# Fitting a nanobody to a charged face of MutT

Charged side chains are comfortable in water, and a binder that covers them has to offer something in exchange. That is the problem posed by this site on the DNA mismatch repair protein MutT from Bacillus. A helix mixes glutamates with lysine, arginine and a tyrosine, and the surrounding loops add more acidic groups, leaving little plainly hydrophobic surface.

The binder is a 124-residue nanobody. All structures and binding changes described here are computational predictions, with no measurement to confirm them.

Target sequence: MGYIEDMRQLVGNRPLILVGAHVIIINEKNELLLQLRSEKNIWCIPGGALECGESLEETAKREIYEETGLITEDLQFFHMFSGTDFFSIYPNGDQVYGVMAVYVCHHFHGSLQVDKQESKDLRFYSFDTLPETLAPQHKLILPLINGLTINKGCPAD

Starting nanobody: QVQLQESGGGLVQAGGSLKLSCTASGLVLKYTPTGWFRQIARKKREFVASIRPGSRITNYLDSVKGRFIISRDDAKNTLYLQMNSLKPEDTAVYYCAAPRHKIRNIEGGEGDYWGQGTQVTVSS

Predicted structure:
């Protein structure tokens, strides 16, 4: 059991503040990695919740390995999201105010590993053809994604 | 394919020390919650120690706290258990374990990956 499960046993469905890290993994074709969740037909930026004692970067690397099998090398902080737009009520009634750290990763290795208990699919998408069924809070990131198609440090793009 | 291989067990006198090793292949211990369990003769396996990925937060069975130290070498993908001030009641087969599916803590149940075990015998 992790931190969130322990807290839910104490507080039930009441609102919790959940800190998490997500990684925009971009391949050499400038495509981003999305995950199709097993419980829903919703595409998500892979990531997950902070555990006690972890830094956000450590959470990001751990969650990417857990969700995708990839080993990420350098993470670049992109943006932090919070506030009422990041409030969620889960199907079981759990209430969460999310604080979402978003990182970008251009350098990774390993092979994609789909854990069918967690994911239906893992796929790289062009920024021009993102799936319509993105998770609602990940859609709030979309206006900022255009900056990620500019190669870092390269003004000619 | 995941494989876990324990080593370092043996016979030691009470008050002595041993260091157990568990080498993993097919998973990355740096990102996986892992731990040690032991099985005392014909009893259910019991939790001994765990270490979380990243943070290295550790947990110990109360009876070994202060005597045993769990650690991990990420470069060698190897989990260790340094056992000090050993007592006859520490005599057991020691196993390393890792979760088969995404979980936050090592649970020690069915479906986990287990090594073959290494015998530790502490003589009085």
């Amino acid at each position: 059991m992790g931190y969130i499960e322990d807290m839910r046993q104490l507080v039930g469905n009441r609102p919790l503040i959940l800190v998490g890290a997500h990684v925009i993994i971009i391949n050499e074709k400038n495509e981003l990695l999305l995950q199709l969740r097993s419980e829903k037909n919703i595409w998500c930026i892979p990531g997950g919740a902070l555990e006690c004692g972890e830094s956000l970067e450590e959470t990001a690397k751990r969650e990417i390995y857990e969700e995708t099998g990839l080993i990420t090398e350098d993470l670049q902080f992109f943006h932090m999201f919070s506030g009422t737009d990041f409030f969620s009520i889960y199907p079981n009634g759990d209430q969460v105010y999310g604080v979402m750290a978003v990182y970008v990763c251009h350098h990774f290795h390993g092979s994609l590993q789909v854990d069918k208990q967690e994911s239906k699919d893992l796929r790289f998408y062009s920024f021009d053809t993102l799936p319509e069924t993105l998770a609602p809070q990940h859609k709030l990131i979309l206006p900022l994604i255009n900056g990620l198609t500019i190669n870092k440090g390269c003004p000619a793009d | 394919q995941v494989q876990l291989q324990e080593s370092g067990g043996g016979l030691v006198q009470a008050g002595g020390s041993l260091k157990l090793s568990c080498t993993a292949s097919g998973l990355v211990l740096k990102y996986t919650p892992t731990g040690w369990f032991r099985q005392i003769a014909r009893k259910k396996r019991e939790f001994v120690a765990s270490i979380r990925p990243g943070s290295r937060i550790t947990n110990y069975l109360d009876s070994v706290k202060g005597r045993f130290i769990i650690s991990r070498d990420d470069a060698k993908n190897t989990l260790y258990l340094q056992m000090n001030s050993l007592k006859p009641e520490d005599t057991a087969v020691y196993y390393c374990a890792a979760p088969r599916h995404k979980i936050r803590n090592i649970e020690g149940g069915e479906g986990d990956y287990w090594g073959q075990g290494t015998q530790v015998t502490v003589s009085s």

Numbering is sequential along each chain and follows no antibody scheme. In the starting model, the nanobody's CDR1 lies against the target helix around Tyr65, CDR2 meets the target's Cys52, Gly53 and Arg62, and CDR3 reaches into a cluster of target glutamates. Each step edits the baseline, meaning the best design so far, and is compared with it.

## Step 1: Positions 28, 31, 55 and 57

Val28 to Pro and Tyr31 to Asn in CDR1 come with Ser55 to Val and Ile57 to Val in CDR2. The variant ranks far lower, with no reliable bound structure.

In the baseline, Val28 rests on the target's Tyr65 and hydrogen bonds to it through the backbone, while Tyr31 lies across the target's Lys61, Arg62, Tyr65 and Ile71. Proline lacks a backbone NH and asparagine covers less than an aromatic ring, so both contacts may suffer.

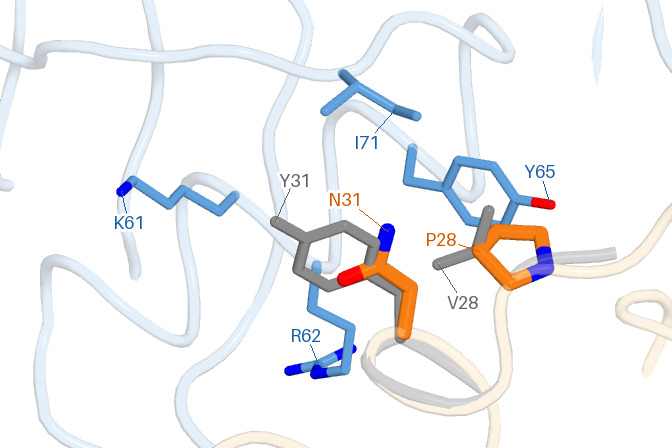
Tyr31 to Asn and Val28 to Pro, overlaid on the baseline pose, with old side chains gray, new ones orange and target Lys61, Arg62, Tyr65 and Ile71 blue. Dashes in these pictures mark polar contacts in a single prediction; the text counts only contacts that most of the models share.

## Step 2: Positions 55 and 105

With Ser55 to Gln in CDR2 and Asn105 to Trp in CDR3, the predicted effect is strongly negative.

Ser55 sits against the target's Gly53, and Asn105 hydrogen bonds to the backbone of the target's Met1. Both replacements are larger and could crowd these contacts, although the modelled complex is too uncertain to show it.

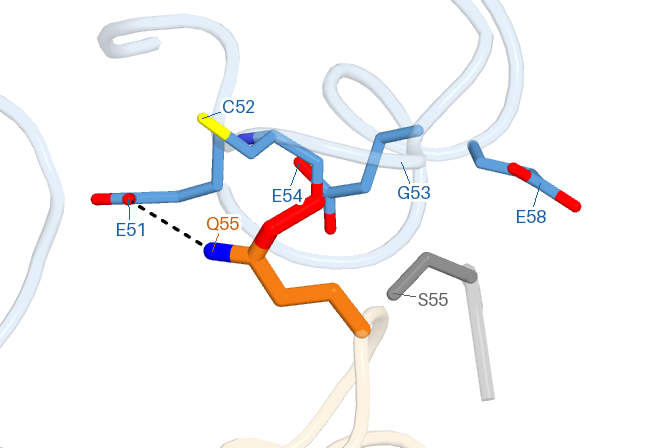
Ser55 to Gln beside target Cys52, Gly53 and Glu54.

## Step 3: Positions 28 and 57

Val28 to Thr is paired with Ile57 to Leu, and the design ranks much lower.

Threonine keeps valine's shape but brings a hydroxyl to a spot that packs on the target's Tyr65. Leucine moves the branch point of a side chain touching the target's Cys52. These are modest changes, and with no dependable pose, the contacts leave the size of the drop unexplained.

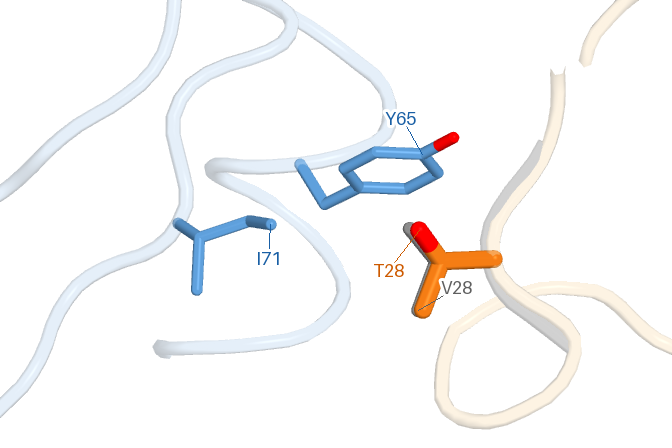
Val28 to Thr, overlaid on the baseline pose near target Tyr65 and Ile71.

## Step 4: Positions 31 and 104

The edits are Tyr31 to Arg in CDR1 and Arg104 to Ser in CDR3. Their predicted effect is large and negative, and no convincing complex emerges.

Arg104 forms salt bridges with the target's Glu51, Glu63 and Glu66, despite lying near its Arg62. Serine cannot replace them. An arginine at 31, meanwhile, would face the target's Lys61 and Arg62, so the pair plausibly trades attraction for repulsion.

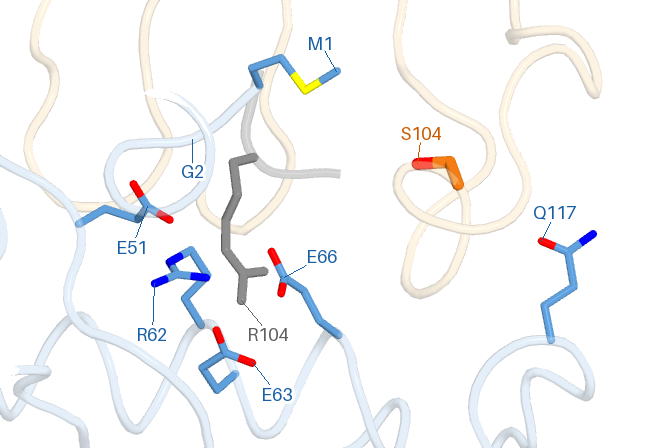
Arg104 to Ser, overlaid on the baseline pose among target Glu51, Arg62, Glu63 and Glu66.

## Step 5: Positions 27 and 103

Leu27 to Tyr in CDR1 and Ile103 to Leu in CDR3 give a variant that ranks far lower.

Leu27 only grazes the target's Tyr65, as Ile103 does its Glu66. Such light contacts do not explain why the variant has no trustworthy pose, though these residues may help shape their loops.

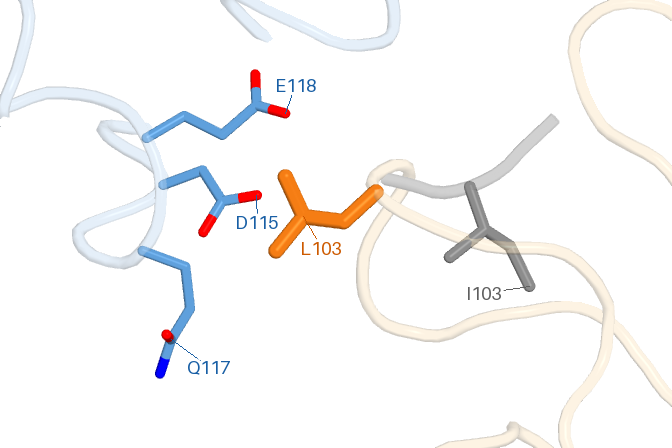
Ile103 to Leu near target Asp115, Gln117 and Glu118.

## Step 6: Positions 31, 52, 54 and 57

Tyr31 to Trp joins three CDR2 edits: Arg52 to Met, Gly54 to Ser and Ile57 to Leu. The predicted effect is sharply negative, and the binder's placement becomes uncertain.

Tryptophan may fit poorly where tyrosine lies along the target helix. In CDR2, Arg52 and Gly54 only brush the target's Cys52 and Glu58, respectively, but methionine removes a positive charge near an acidic surface. No single edit can be blamed.

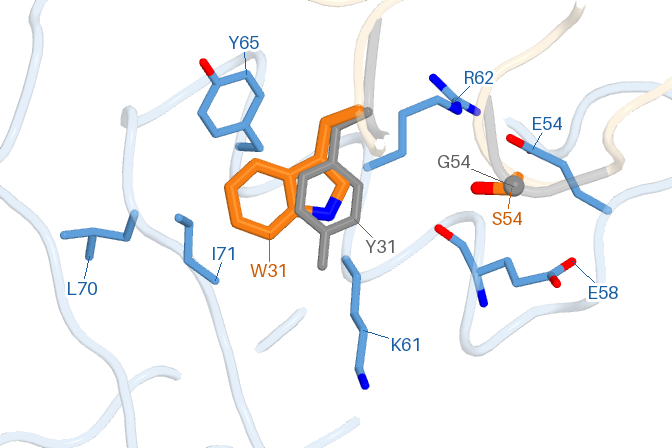
Tyr31 to Trp and Gly54 to Ser, overlaid on the baseline pose near target Glu58, Lys61, Arg62 and Tyr65.

## Step 7: Positions 28, 55, 104 and 105

Val28 to Tyr, Ser55 to Leu, Arg104 to Tyr and Asn105 to Ser span all three CDRs. Together they rank far lower, without a credible pose.

The first two add bulk where small residues meet the target's Tyr65 and Gly53. Tyrosine at 104 has no charge to offer the target's glutamates, and serine at 105 may fall short of its Met1 backbone.

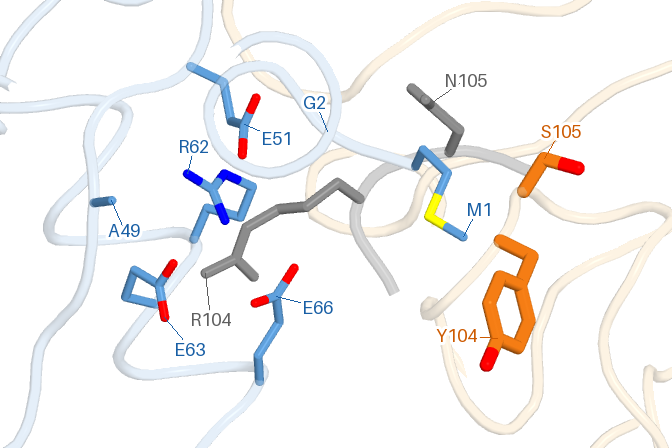
Arg104 to Tyr and Asn105 to Ser, overlaid on the baseline pose near target Met1, Glu51, Glu63 and Glu66.

## Step 8: Positions 54 and 111

Gly54 to Asn in CDR2 comes with Gly111 to Tyr in CDR3. The design ranks far higher and becomes the baseline.

Where glycine hardly reached the target's Glu58, Asn54 packs against Glu54 and Glu58 on the target, hydrogen bonding to the former and to the backbone of the latter. A neutral amide suits this spot because it can both donate and accept hydrogen bonds. Position 111 makes no lasting target contact before or after. Asn54 is therefore the more visible explanation, but an indirect role for Tyr111 remains possible.

Elsewhere, Arg52 gains a hydrogen bond to the target's Met1 backbone and His101 gains one to its Asp115, while Arg104 stops packing on its Gly2 and Glu51.

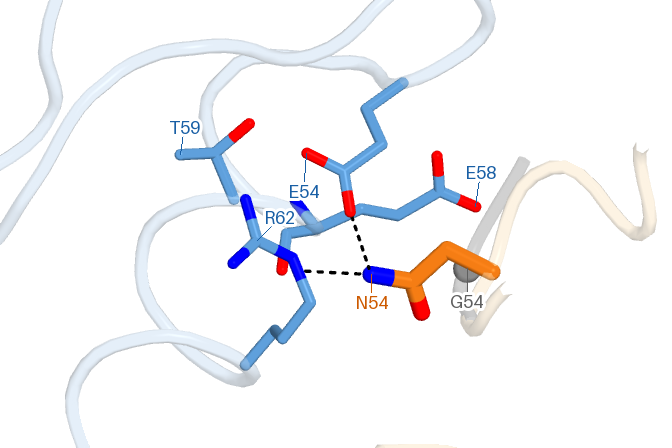
Gly54 to Asn with target Glu54, Glu58, Thr59 and Arg62.

## Step 9: Positions 32 and 34

For Thr32 to Ser and Thr34 to Ser, both in CDR1, the predicted effect is negative, so the baseline stays.

Each edit removes a methyl group. Position 32 still skims the target's Tyr65, and position 34 still has no stable target contact. Over in CDR3, Lys102 loses a backbone hydrogen bond to the target's Asp115, which suggests an indirect effect.

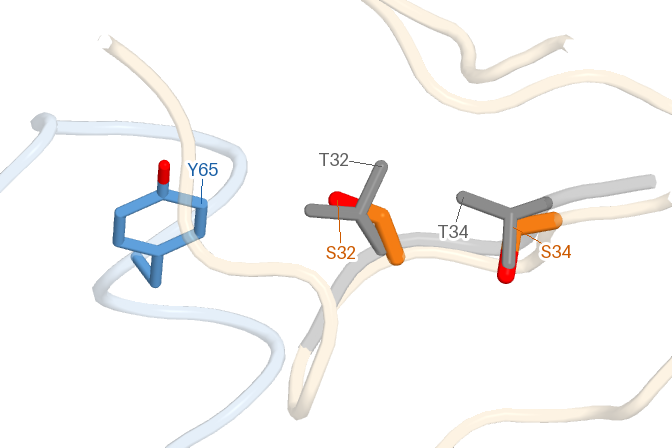
Thr32 to Ser and Thr34 to Ser, shown with target Tyr65.

## Step 10: Positions 52, 53, 54 and 102

Arg52 to Ile, Pro53 to Asp and Asn54 to His rewrite CDR2, alongside Lys102 to Arg in CDR3. This variant ranks much lower and cannot be placed reliably.

Isoleucine cannot make a side-chain hydrogen bond to the target's Met1, aspartate replaces a rigid ring lying on its Arg62, and histidine may miss Asn54's hydrogen bonds. Arginine keeps Lys102's charge, but its broader tip may fit differently among the target's Glu63, Glu66 and Glu67.

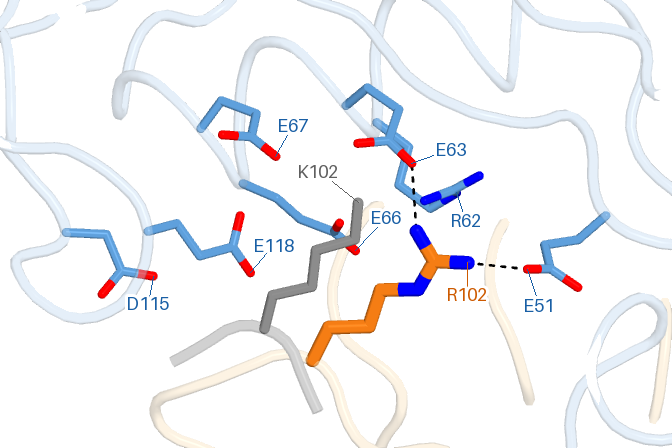
Lys102 to Arg among target Arg62, Glu63, Glu66 and Glu67.

## Step 11: Positions 26, 27, 55 and 107

This step combines Gly26 to Lys, Leu27 to Asp, Ser55 to Pro and Glu107 to Asp. The predicted effect is strongly negative, with no well-defined complex.

The CDR1 edits put charges at the edge of the target's Tyr65 ring, and proline constrains the CDR2 backbone beside its Gly53. Either change could disturb a loop. Glu107, in CDR3, has no persistent target contact to lose.

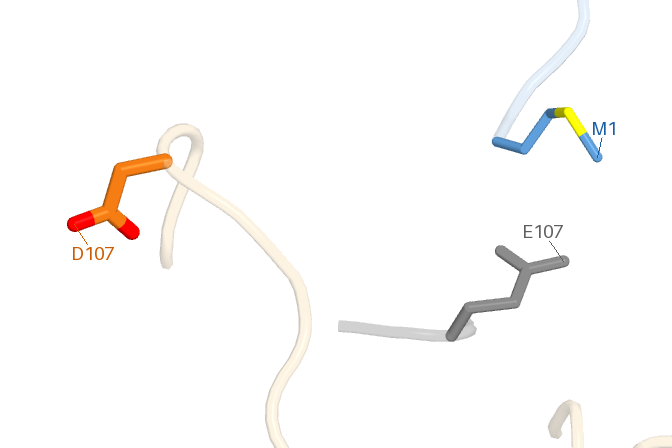
Glu107 to Asp, overlaid on the baseline pose with target Met1.

## Step 12: Positions 26, 31, 104 and 105

Gly26 to Asn, Tyr31 to Gly, Arg104 to Ser and Asn105 to Ile produce a design that ranks far lower. Its pose is unresolved.

Glycine removes the ring that covers the target's Lys61, Arg62 and Tyr65. In this baseline, Arg104 forms a salt bridge with the target's Glu5, which serine cannot keep. These losses look more important than the edits at 26 and 105, where contact is marginal.

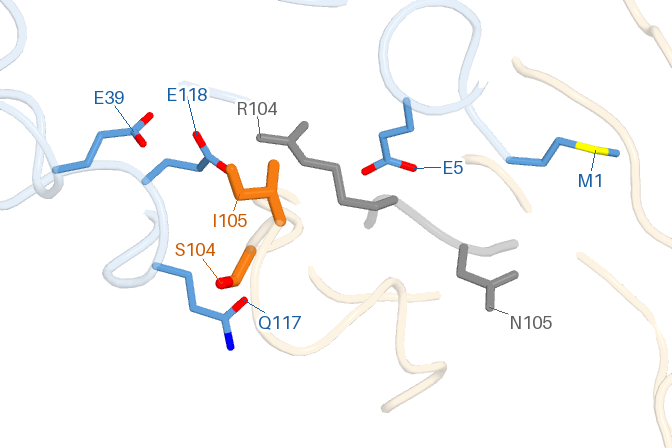
Asn105 to Ile and Arg104 to Ser, overlaid on the baseline pose near target Met1 and Glu5.

## Step 13: Positions 28 and 101

With Val28 to Phe in CDR1 and His101 to Asn in CDR3, the design ranks much lower and has no dependable pose.

Phenylalanine may be too large for valine's place against the target's Tyr65. His101 hydrogen bonds to the target's Asp115 and packs on it and Gln117. Asparagine is also polar, but has less reach and no ring to pack with.

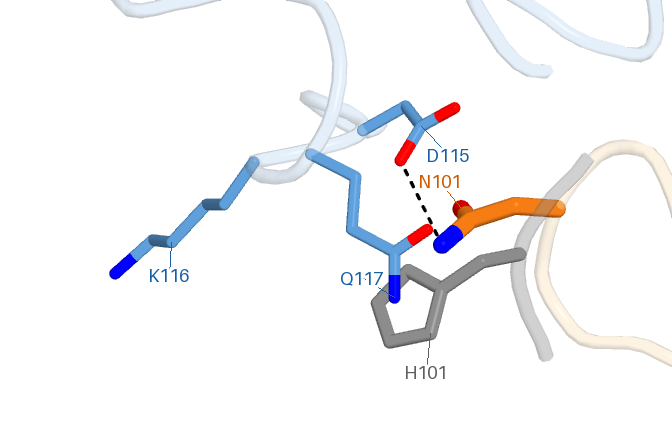
His101 to Asn beside target Asp115, Lys116 and Gln117.

## Step 14: Positions 32, 34, 99 and 106

Thr32 to Ser and Thr34 to Ser return, now with Pro99 to Asn and Ile106 to Pro in CDR3. The predicted effect is positive, and all four edits enter the baseline.

The edited residues touch the target faintly or not at all, just as before, but their neighbors change partners. Arg100 now packs on the target's Tyr65, His101 hydrogen bonds to its Glu66 backbone, and Lys102 gains a salt bridge to its Glu51 while losing the one to Glu63. Arg52's bond to the target's Met1 and His101's packing on its Gln117 also disappear.

Since the serines alone ranked lower in step 9, the CDR3 pair appears to make the difference, perhaps by moving proline's backbone constraint along the loop. Whether the serines help in this setting is unknown.

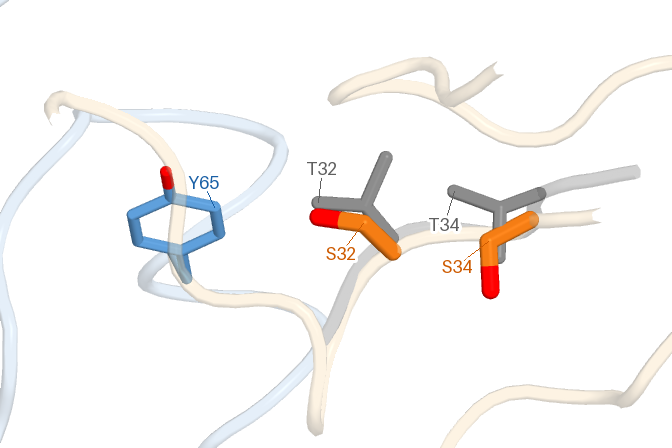
Thr32 to Ser and Thr34 to Ser, drawn with target Tyr65.

## Step 15: Positions 26, 52, 100 and 102

Gly26 to Ile accompanies Arg52 to Lys, Arg100 to Lys and Lys102 to Arg. The variant ranks far lower, with no reliable bound structure.

Every charge is preserved, so shape or loop geometry is the likelier cause. Lysine lacks the flat guanidinium group that Arg100 can offer the target's Tyr65, and arginine at 102 may alter the salt bridge to its Glu51. Isoleucine also restricts a flexible CDR1 position.

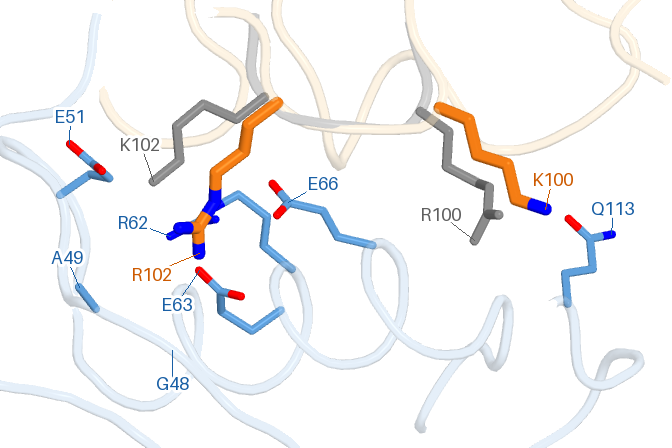
Arg100 to Lys and Lys102 to Arg, overlaid on the baseline pose near target Glu51, Arg62, Glu63 and Glu66.

## What this target wants

The best design comes from step 14 and carries Thr32 to Ser, Thr34 to Ser, Gly54 to Asn, Pro99 to Asn, Ile106 to Pro and Gly111 to Tyr. It ranks far higher than the start, and its predicted interface is moderately confident.

Final nanobody: QVQLQESGGGLVQAGGSLKLSCTASGLVLKYSPSGWFRQIARKKREFVASIRPNSRITNYLDSVKGRFIISRDDAKNTLYLQMNSLKPEDTAVYYCAANRHKIRNPEGGEYDYWGQGTQVTVSS

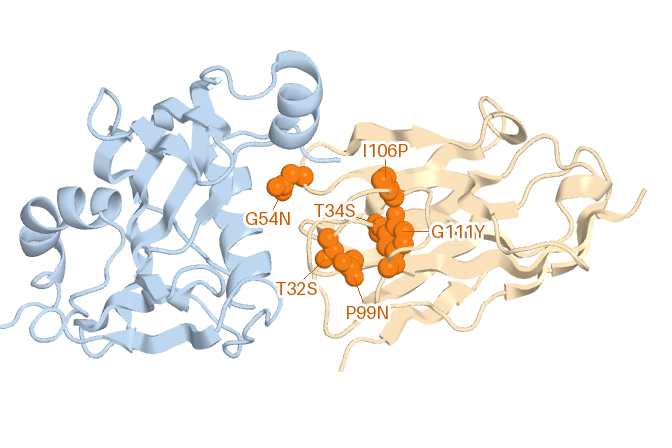
The final complex, with the target pale blue, the binder pale orange and side chains that differ from the start as orange spheres.

The predictions favor surrounding the target's Tyr65 with hydrophobic Leu27, compact Val28, aromatic Tyr31 and the long side chain of Arg100. In CDR2, they favor Pro53 against the target's Arg62, a small Ser55 against its Gly53, and an amide at 54 for its Glu54 and Glu58.

In CDR3, they favor His101 reaching the target's Glu66 and Asp115, Lys102 pairing with its Glu51, and Arg104, whose backbone bonds to that of its Met1. Positions with little direct contact, such as 99 and 106, may matter through loop shape.

Because every step combined edits, the cautions apply to combinations. The predictions disfavor those that replace Val28 or Tyr31, enlarge Ser55, remove the charge at 104, or assume that lysine and arginine are interchangeable.